The target is Pcc1 from Halobacteriales, a small subunit of the KEOPS complex. Its sequence is: MSRPHAATLVFDYADSTAARLVAASVEQELDDIEGDRTHATLTRSEASIEVRVTADDLTALRAGMNTWFSLVEVAESVAEV

The site spans an exposed β-strand edge and the helical surface beside it. The binder is a nanobody (VHH), which starts as: QVQLVETGGGLVQTGGSLRLSCKASGRTISRYTMGWFRQAPGKERDFVAKIRAFDGSTTYADSVKGRFTISRDNASNMVYLLMNNLKPEDTAVYYCAAVRGRLLDDLDDKVYPYWGQGTQVTVSS

Folding the sequences together gives this model.
Amino acid sequence: MSRPHAATLVFDYADSTAARLVAASVEQELDDIEGDRTHATLTRSEASIEVRVTADDLTALRAGMNTWFSLVEVAESVAEV
Amino acid sequence: QVQLVETGGGLVQTGGSLRLSCKASGRTISRYTMGWFRQAPGKERDFVAKIRAFDGSTTYADSVKGRFTISRDNASNMVYLLMNNLKPEDTAVYYCAAVRGRLLDDLDDKVYPYWGQGTQVTVSS
Repeated sequence: MSRPHAATLVFDYADSTAARLVAASVEQELDDIEGDRTHATLTRSEASIEVRVTADDLTALRAGMNTWFSLVEVAESVAEV
Repeated sequence: QVQLVETGGGLVQTGGSLRLSCKASGRTISRYTMGWFRQAPGKERDFVAKIRAFDGSTTYADSVKGRFTISRDNASNMVYLLMNNLKPEDTAVYYCAAVRGRLLDDLDDKVYPYWGQGTQVTVSS
């Protein structure tokens, strides 16, 4: 059963090693970033990461997406990708 | 952080053309999906067009399809909206928006975290 608001973001990298490093870093924080009003899943496929965020309302969706943008940006910086 | 500044708005007659520009700074836009939205007086902000990160695929609202063209120049960090065959109903403040990654859904404006200040387009009848 899904929440009524959803967004799917895909982040692309030069190779699968870069995607794996970013995914590993972000997955450590997955449970910490979920709230009462949002849920997110991460899927890695070759050189890409897919993040699907669902939420109870659009304000919650935007907040969840912003949290994910921050986490991915930090992971990319650490991995130098 | 991405800062966005729109230019190119103005007054134009029905049937005319304008090209809007959006200069991005702070980050290179190649990893961002860039969008244009517009807000007419008394109405909610509507999706116009987007160009996705990475593969550069484009999506348009039905009301502008065939008349408007979104493009980007990663070297200059610019996004453009070429608007042809303008109609009075195209009158609005036009906003450039950005979100990191490829956004697969045609979602409303609330999912974009970065926005410009807007540029006015007025199409006289």

The target's strand runs from Ala6 to Asp12. Its helical surface offers hydrophobic Leu58, Leu61, Met65 and Phe69, followed by acidic Glu73 and Glu76. Residues are numbered sequentially along each chain, not by an antibody scheme. All structures and binding changes here come from a model that predicts and scores each variant's interface, and none is measured. Each candidate is built on, and compared with, the best design so far, called the incumbent.

## Candidate 1: L104I

L104I, in CDR3, leaves predicted affinity about the same. Both leucine and isoleucine lie against the target's Thr8 and Val10, and the main-chain hydrogen bond to Thr8 persists. That strand-like pairing seems to accept either isomer. The starting design remains the incumbent.

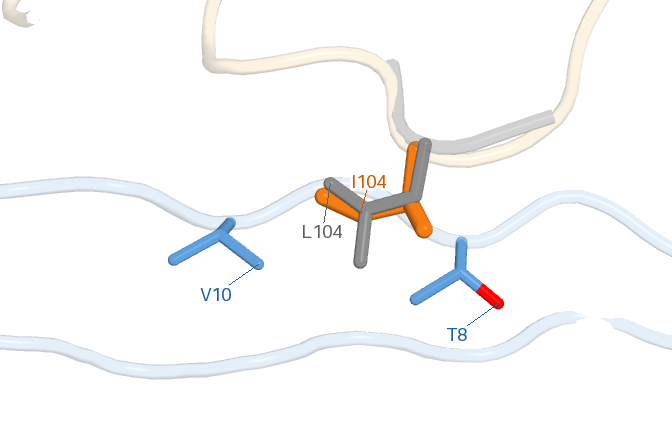
L104I beside Thr8 and Val10, with the old side chain in gray, the new one in orange and target residues in blue. Throughout, dashed lines are the polar contacts of just the one model drawn; the text counts only contacts that most of the models share.

## Candidate 2: R102Y

The CDR3 mutation R102Y scores about level with the incumbent and is not kept. Tyrosine gives up the salt bridge to the target's Asp12 but retains the backbone hydrogen bond and packing with Val10. The binder's Phe54 also picks up the target's Tyr13. The salt bridge appears dispensable.

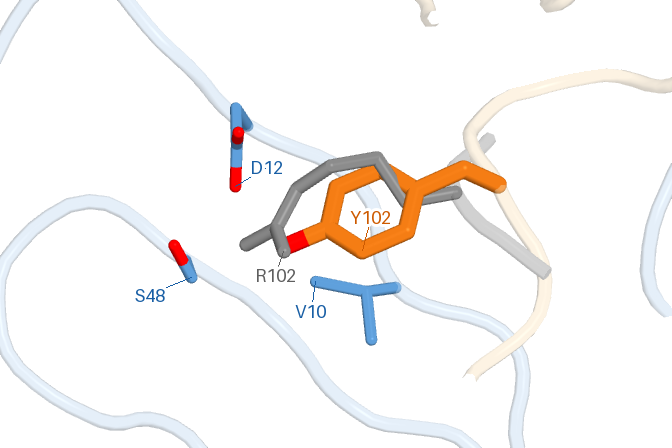
R102Y with the target's Val10, Asp12 and Ser48.

## Candidate 3: G101L, L107V, Y112R

With G101L, L107V and Y112R together in CDR3, the nanobody is predicted to bind far worse, and the set is dropped. In the incumbent, Gly101 grazes the target's Val10 and Phe11, Tyr112 grazes its Arg62, and Leu107 has no consistent partner. The variant cannot be placed reliably. Leucine may crowd the strand where glycine fits, but no single mutation can be blamed.

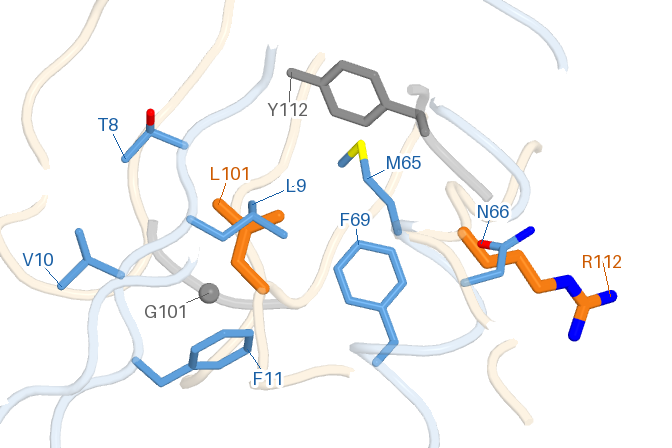
G101L and Y112R overlaid on the earlier pose, with the target's Thr8 to Phe11, Met65, Asn66 and Phe69.

## Candidate 4: F54G

Predicted binding hardly moves with F54G, in CDR2, so the incumbent stands. Phenylalanine rests against the target's Asp12, which glycine only brushes. A nonpolar ring beside this acidic residue apparently contributes little.

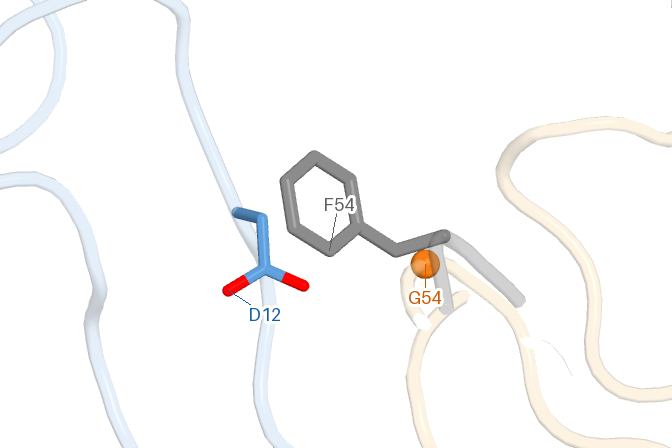
F54G with the target's Asp12.

## Candidate 5: F54S, G101F, K110S

Combining F54S in CDR2 with G101F and K110S in CDR3 is predicted to weaken binding, and none is kept. Beforehand, the binder's Phe54 meets the target's Asp12, Lys110 meets its Leu58, and Gly101 sits close to its strand. The model finds no dependable arrangement afterwards. Bulk at position 101 is again a suspect, though it is not isolated here.

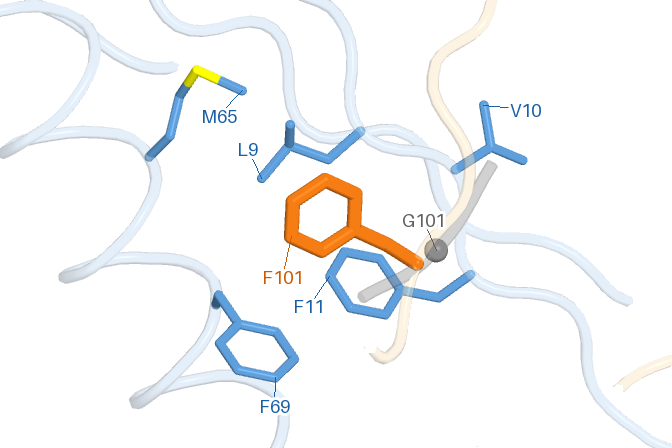
G101F with the target's Leu9, Val10, Phe11, Met65 and Phe69.

## Candidate 6: R31K, F54L, L103N

R31K, F54L and L103N, one in each CDR, score far below the incumbent and are discarded. The binder's Arg31 originally forms a salt bridge with the target's Glu76 and a hydrogen bond to its Val81 backbone. Phe54 touches the target's Asp12, and Leu103 its Leu9. The new pose is too uncertain to read. A polar asparagine beside Leu9 or lysine's shorter reach could each be costly, but their effects cannot be separated.

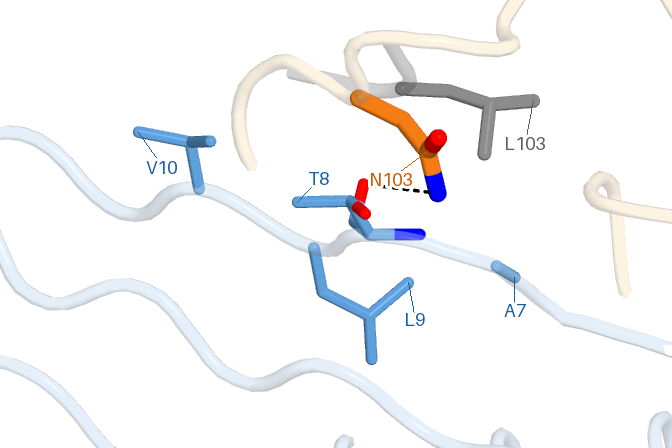
L103N with the target's Ala7, Thr8, Leu9 and Val10.

## Candidate 7: F54Y

Predicted affinity is higher with F54Y, which joins the incumbent. The CDR2 ring now contacts the target's Phe11 as well as Asp12, while the binder's Arg100 loses its contact with Phe11. Tyrosine combines an aromatic face with a polar tip, which may suit this mixed patch and add something that phenylalanine does not.

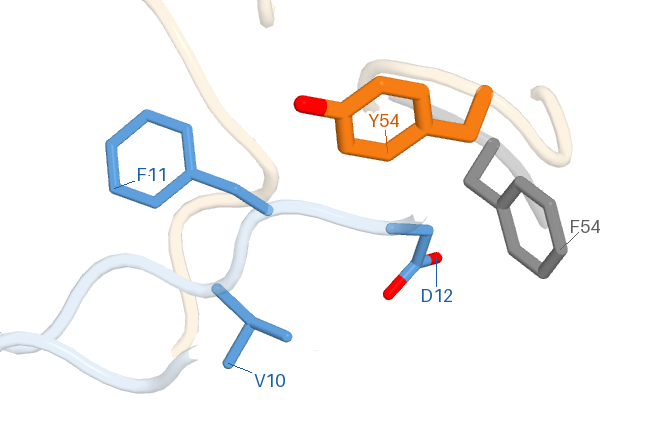
F54Y with the target's Val10, Phe11 and Asp12.

## Candidate 8: D105E

D105E, in CDR3, is predicted to bind about as well as the incumbent and is set aside. Aspartate already touches the target's Ala7 and hydrogen-bonds to the Thr8 backbone. The longer glutamate adds packing and a side-chain hydrogen bond with Thr8, plus a salt bridge to the target's Arg52, while nearby hydrophobic contacts reshuffle. The extra polar bonds may only repay the cost of shedding water.

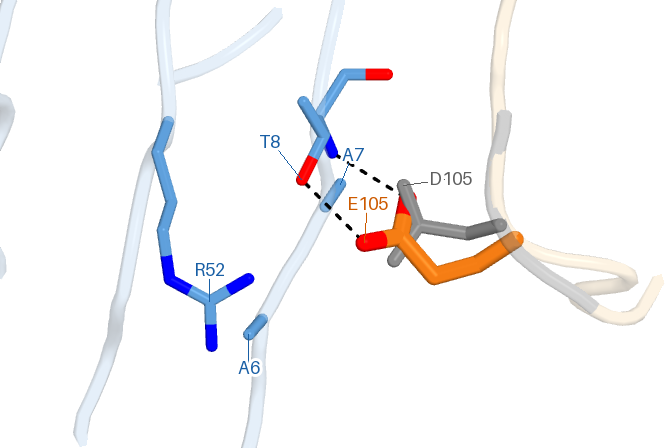
D105E with the target's Ala6, Ala7, Thr8 and Arg52.

## Candidate 9: G101F

G101F on its own makes predicted affinity far lower and is rejected. The CDR3 glycine skims the target's Leu9, Val10 and Phe11, and with phenylalanine no reliable complex emerges. Glycine probably matters because it lets the loop lie close to the strand, or allows a backbone shape that other residues resist.

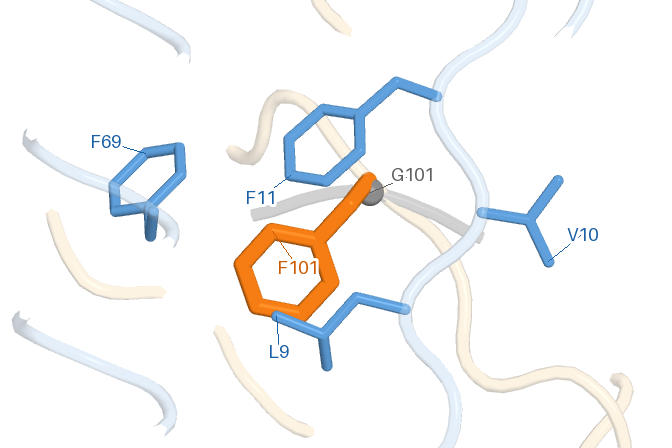
G101F with the target's Leu9, Val10, Phe11 and Phe69.

## Candidate 10: V99L

V99L, in CDR3, scores above the incumbent and is carried forward. Valine contacts the target's Leu9, whereas leucine reaches Phe69 on the helix. The binder's Val111 likewise trades the target's Ala7 for Met65, and Leu103 loses touch with Leu9. A longer hydrophobic side chain seems to engage the helical surface better.

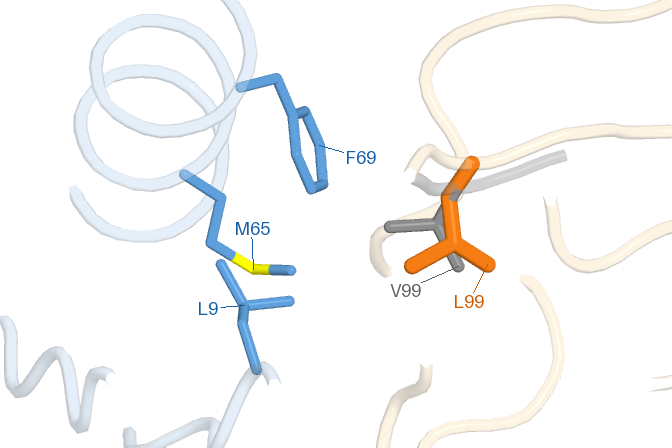
V99L with the target's Leu9, Met65 and Phe69.

## Candidate 11: R100Q, L104T, P113I

The CDR3 trio R100Q, L104T and P113I is predicted to bind worse and is not adopted. Glutamine replaces arginine's salt bridges to the target's Glu73 and Glu76 with a hydrogen bond to Glu76, and gains contact with Phe11. Threonine keeps the backbone bond to the target's Thr8 but loses leucine's packing against Thr8 and Val10. Isoleucine, like proline, meets the target's Phe69. Lost packing along the strand is a plausible cause, though not an isolated one.

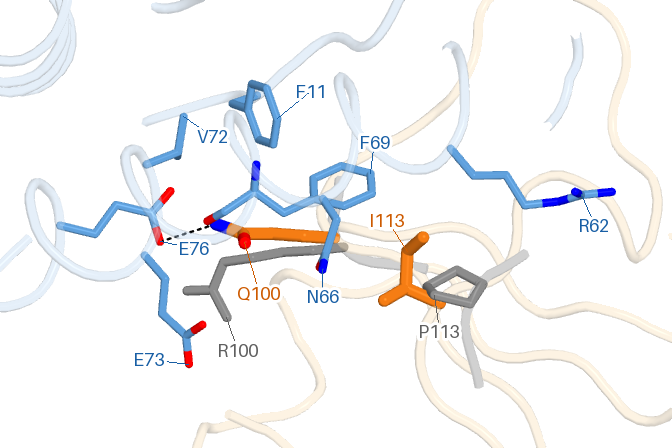
R100Q and P113I with target residues including Phe11, Phe69, Glu73 and Glu76.

## Candidate 12: L99F, D105E, V111F

Together, L99F, D105E and V111F in CDR3 are predicted to strengthen binding, and all three enter the incumbent. Phe99 stays on the target's Phe69, Glu105 engages its Thr8 more fully, and Phe111 adds its Arg62 to Leu61 and Met65. The binder's Leu103 and Leu107 also reach Met65, with Leu103 regaining the target's Leu9, while Lys110 leaves its Leu58.

Larger rings may fill the space along the helix. Since D105E alone is neutral on an earlier incumbent, the phenylalanines are the likelier contributors, but neither is tested separately.

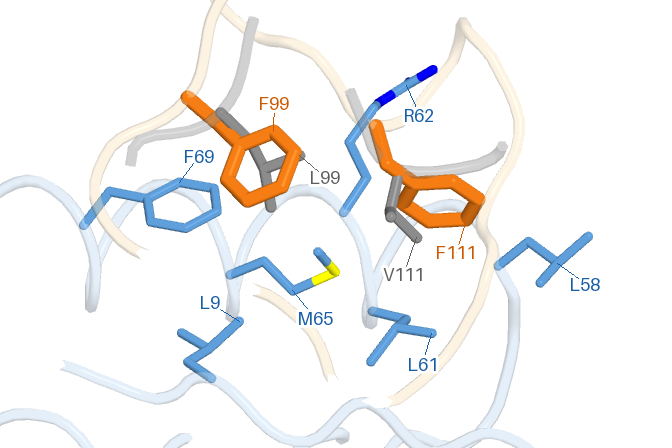
V111F and L99F with the target's Leu9, Leu58, Leu61, Arg62, Met65 and Phe69.

## Candidate 13: G101F

On the updated incumbent, G101F is predicted to bind far worse, so glycine stays. This time the ring is placed against the target's Leu9, Phe11 and Phe69. However, the binder's Phe99 loses Phe69, and its Tyr54 shifts toward the target's Tyr13 and Ala14, giving up Phe11 and a hydrogen bond to the Asp12 backbone. The ring appears to make its contacts by displacing more useful ones.

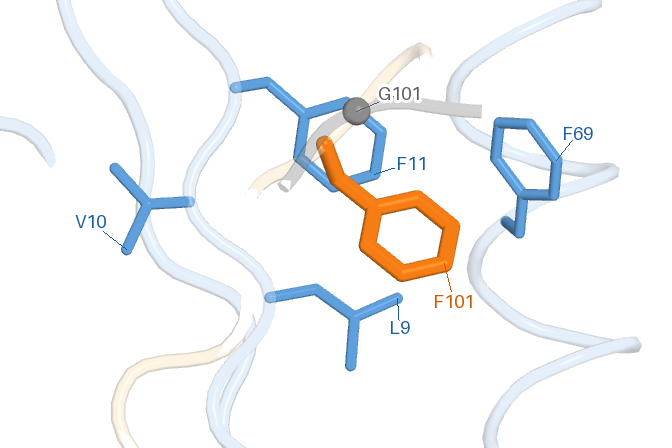
G101F among the target's Leu9, Val10, Phe11 and Phe69.

## Candidate 14: R100V

The nanobody carrying R100V in CDR3 is predicted to bind better and becomes the incumbent. Arginine's salt bridges to the target's Glu73 and Glu76 disappear, and valine nestles against Phe11, Phe69 and Glu73. In CDR1, Arg27 switches from Glu73 to Glu76, and Arg31 moves from the target's Val81 to its Asp12 and Tyr13. A compact nonpolar group seems to suit the two aromatic rings, while CDR1 still pairs with the nearby charge.

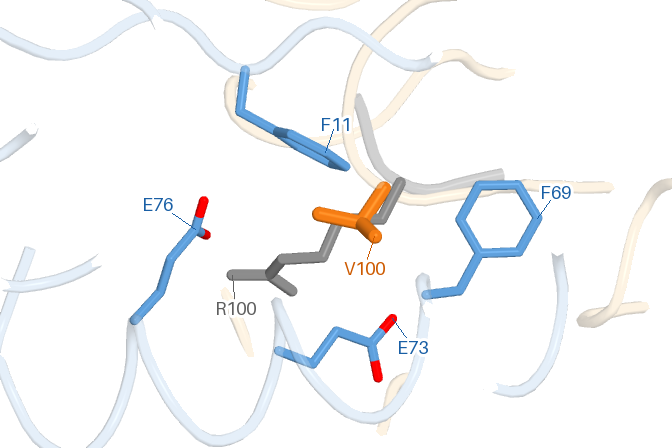
R100V with the target's Phe11, Phe69, Glu73 and Glu76.

## Candidate 15: L107P

L107P, in CDR3, scores below the incumbent, and leucine is retained. Leucine leans on the target's Met65, whereas proline makes no lasting contact. The loss may reflect that missing hydrophobic contact, proline's constraint on the loop, or both.

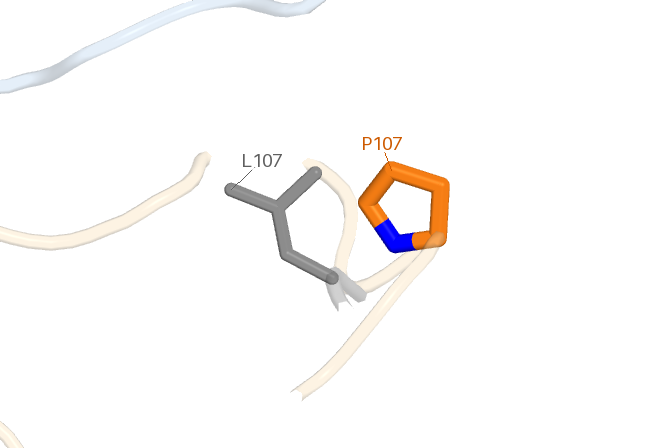
L107P with the old binder overlaid on the new pose and no target residue near enough to draw.

## Candidate 16: F99N

Predicted affinity is far lower with the CDR3 mutation F99N, which is discarded. Asparagine still touches the target's Phe69, so the contact partner alone does not explain the drop. A small polar amide is probably a poor substitute for a broad hydrophobic surface against that ring.

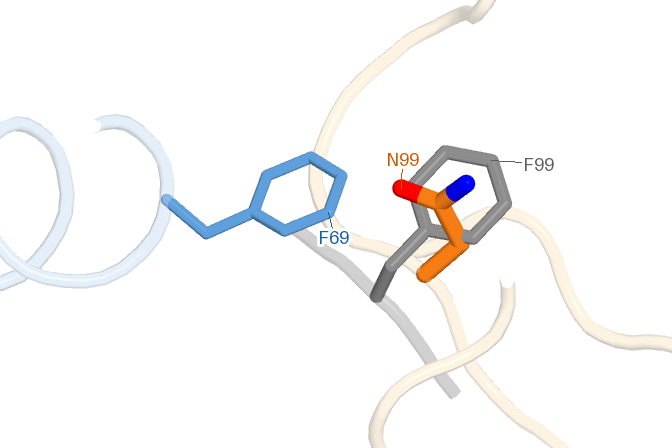
F99N with the target's Phe69.

## Candidate 17: R102S

R102S, in CDR3, makes no clear difference to predicted binding, and arginine stays. Serine loses both the salt bridge to the target's Asp12 and the packing against Val10, yet preserves the main-chain hydrogen bond to Val10. As with tyrosine, the backbone seems to do the work here.

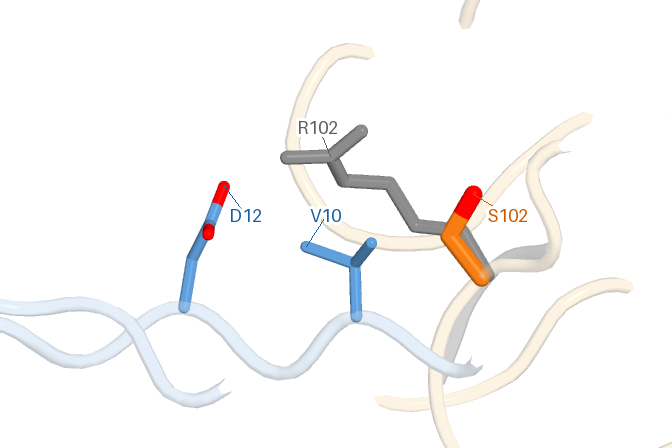
R102S with the target's Val10 and Asp12.

## The final design

The best design is candidate 14, which carries F54Y, V99F, R100V, D105E and V111F relative to the start. It is predicted to bind far better than the starting nanobody, with a confidently modelled interface. Its sequence is: QVQLVETGGGLVQTGGSLRLSCKASGRTISRYTMGWFRQAPGKERDFVAKIRAYDGSTTYADSVKGRFTISRDNASNMVYLLMNNLKPEDTAVYYCAAFVGRLLEDLDDKFYPYWGQGTQVTVSS

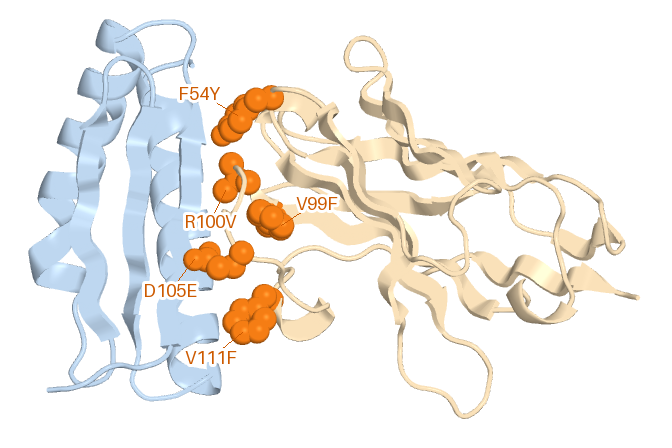
The whole final complex, with the target in pale blue, the binder in pale orange and side chains that differ from the start as orange spheres.

## What Pcc1 wants from a binder

The predictions favor a CDR3 that pairs with the target's strand and covers the adjacent helix with hydrophobic side chains. Binder positions 102 and 104 supply backbone hydrogen bonds to the target's Val10 and Thr8. Position 102 tolerates quite different side chains, and 104 accepts leucine or isoleucine.

Against the target's Phe69, the model prefers a large hydrophobic residue at binder position 99 and a compact one at 100. The binder's Leu103, Leu107 and Phe111 cluster around the target's Met65. At the rim, tyrosine is favored at binder position 54, and the CDR1 arginines pair with the target's Glu76.

The predictions argue against bulk in place of the binder's Gly101, a small polar residue at 99 and proline at 107. They show little reward for salt bridges from positions 100, 102 or 105.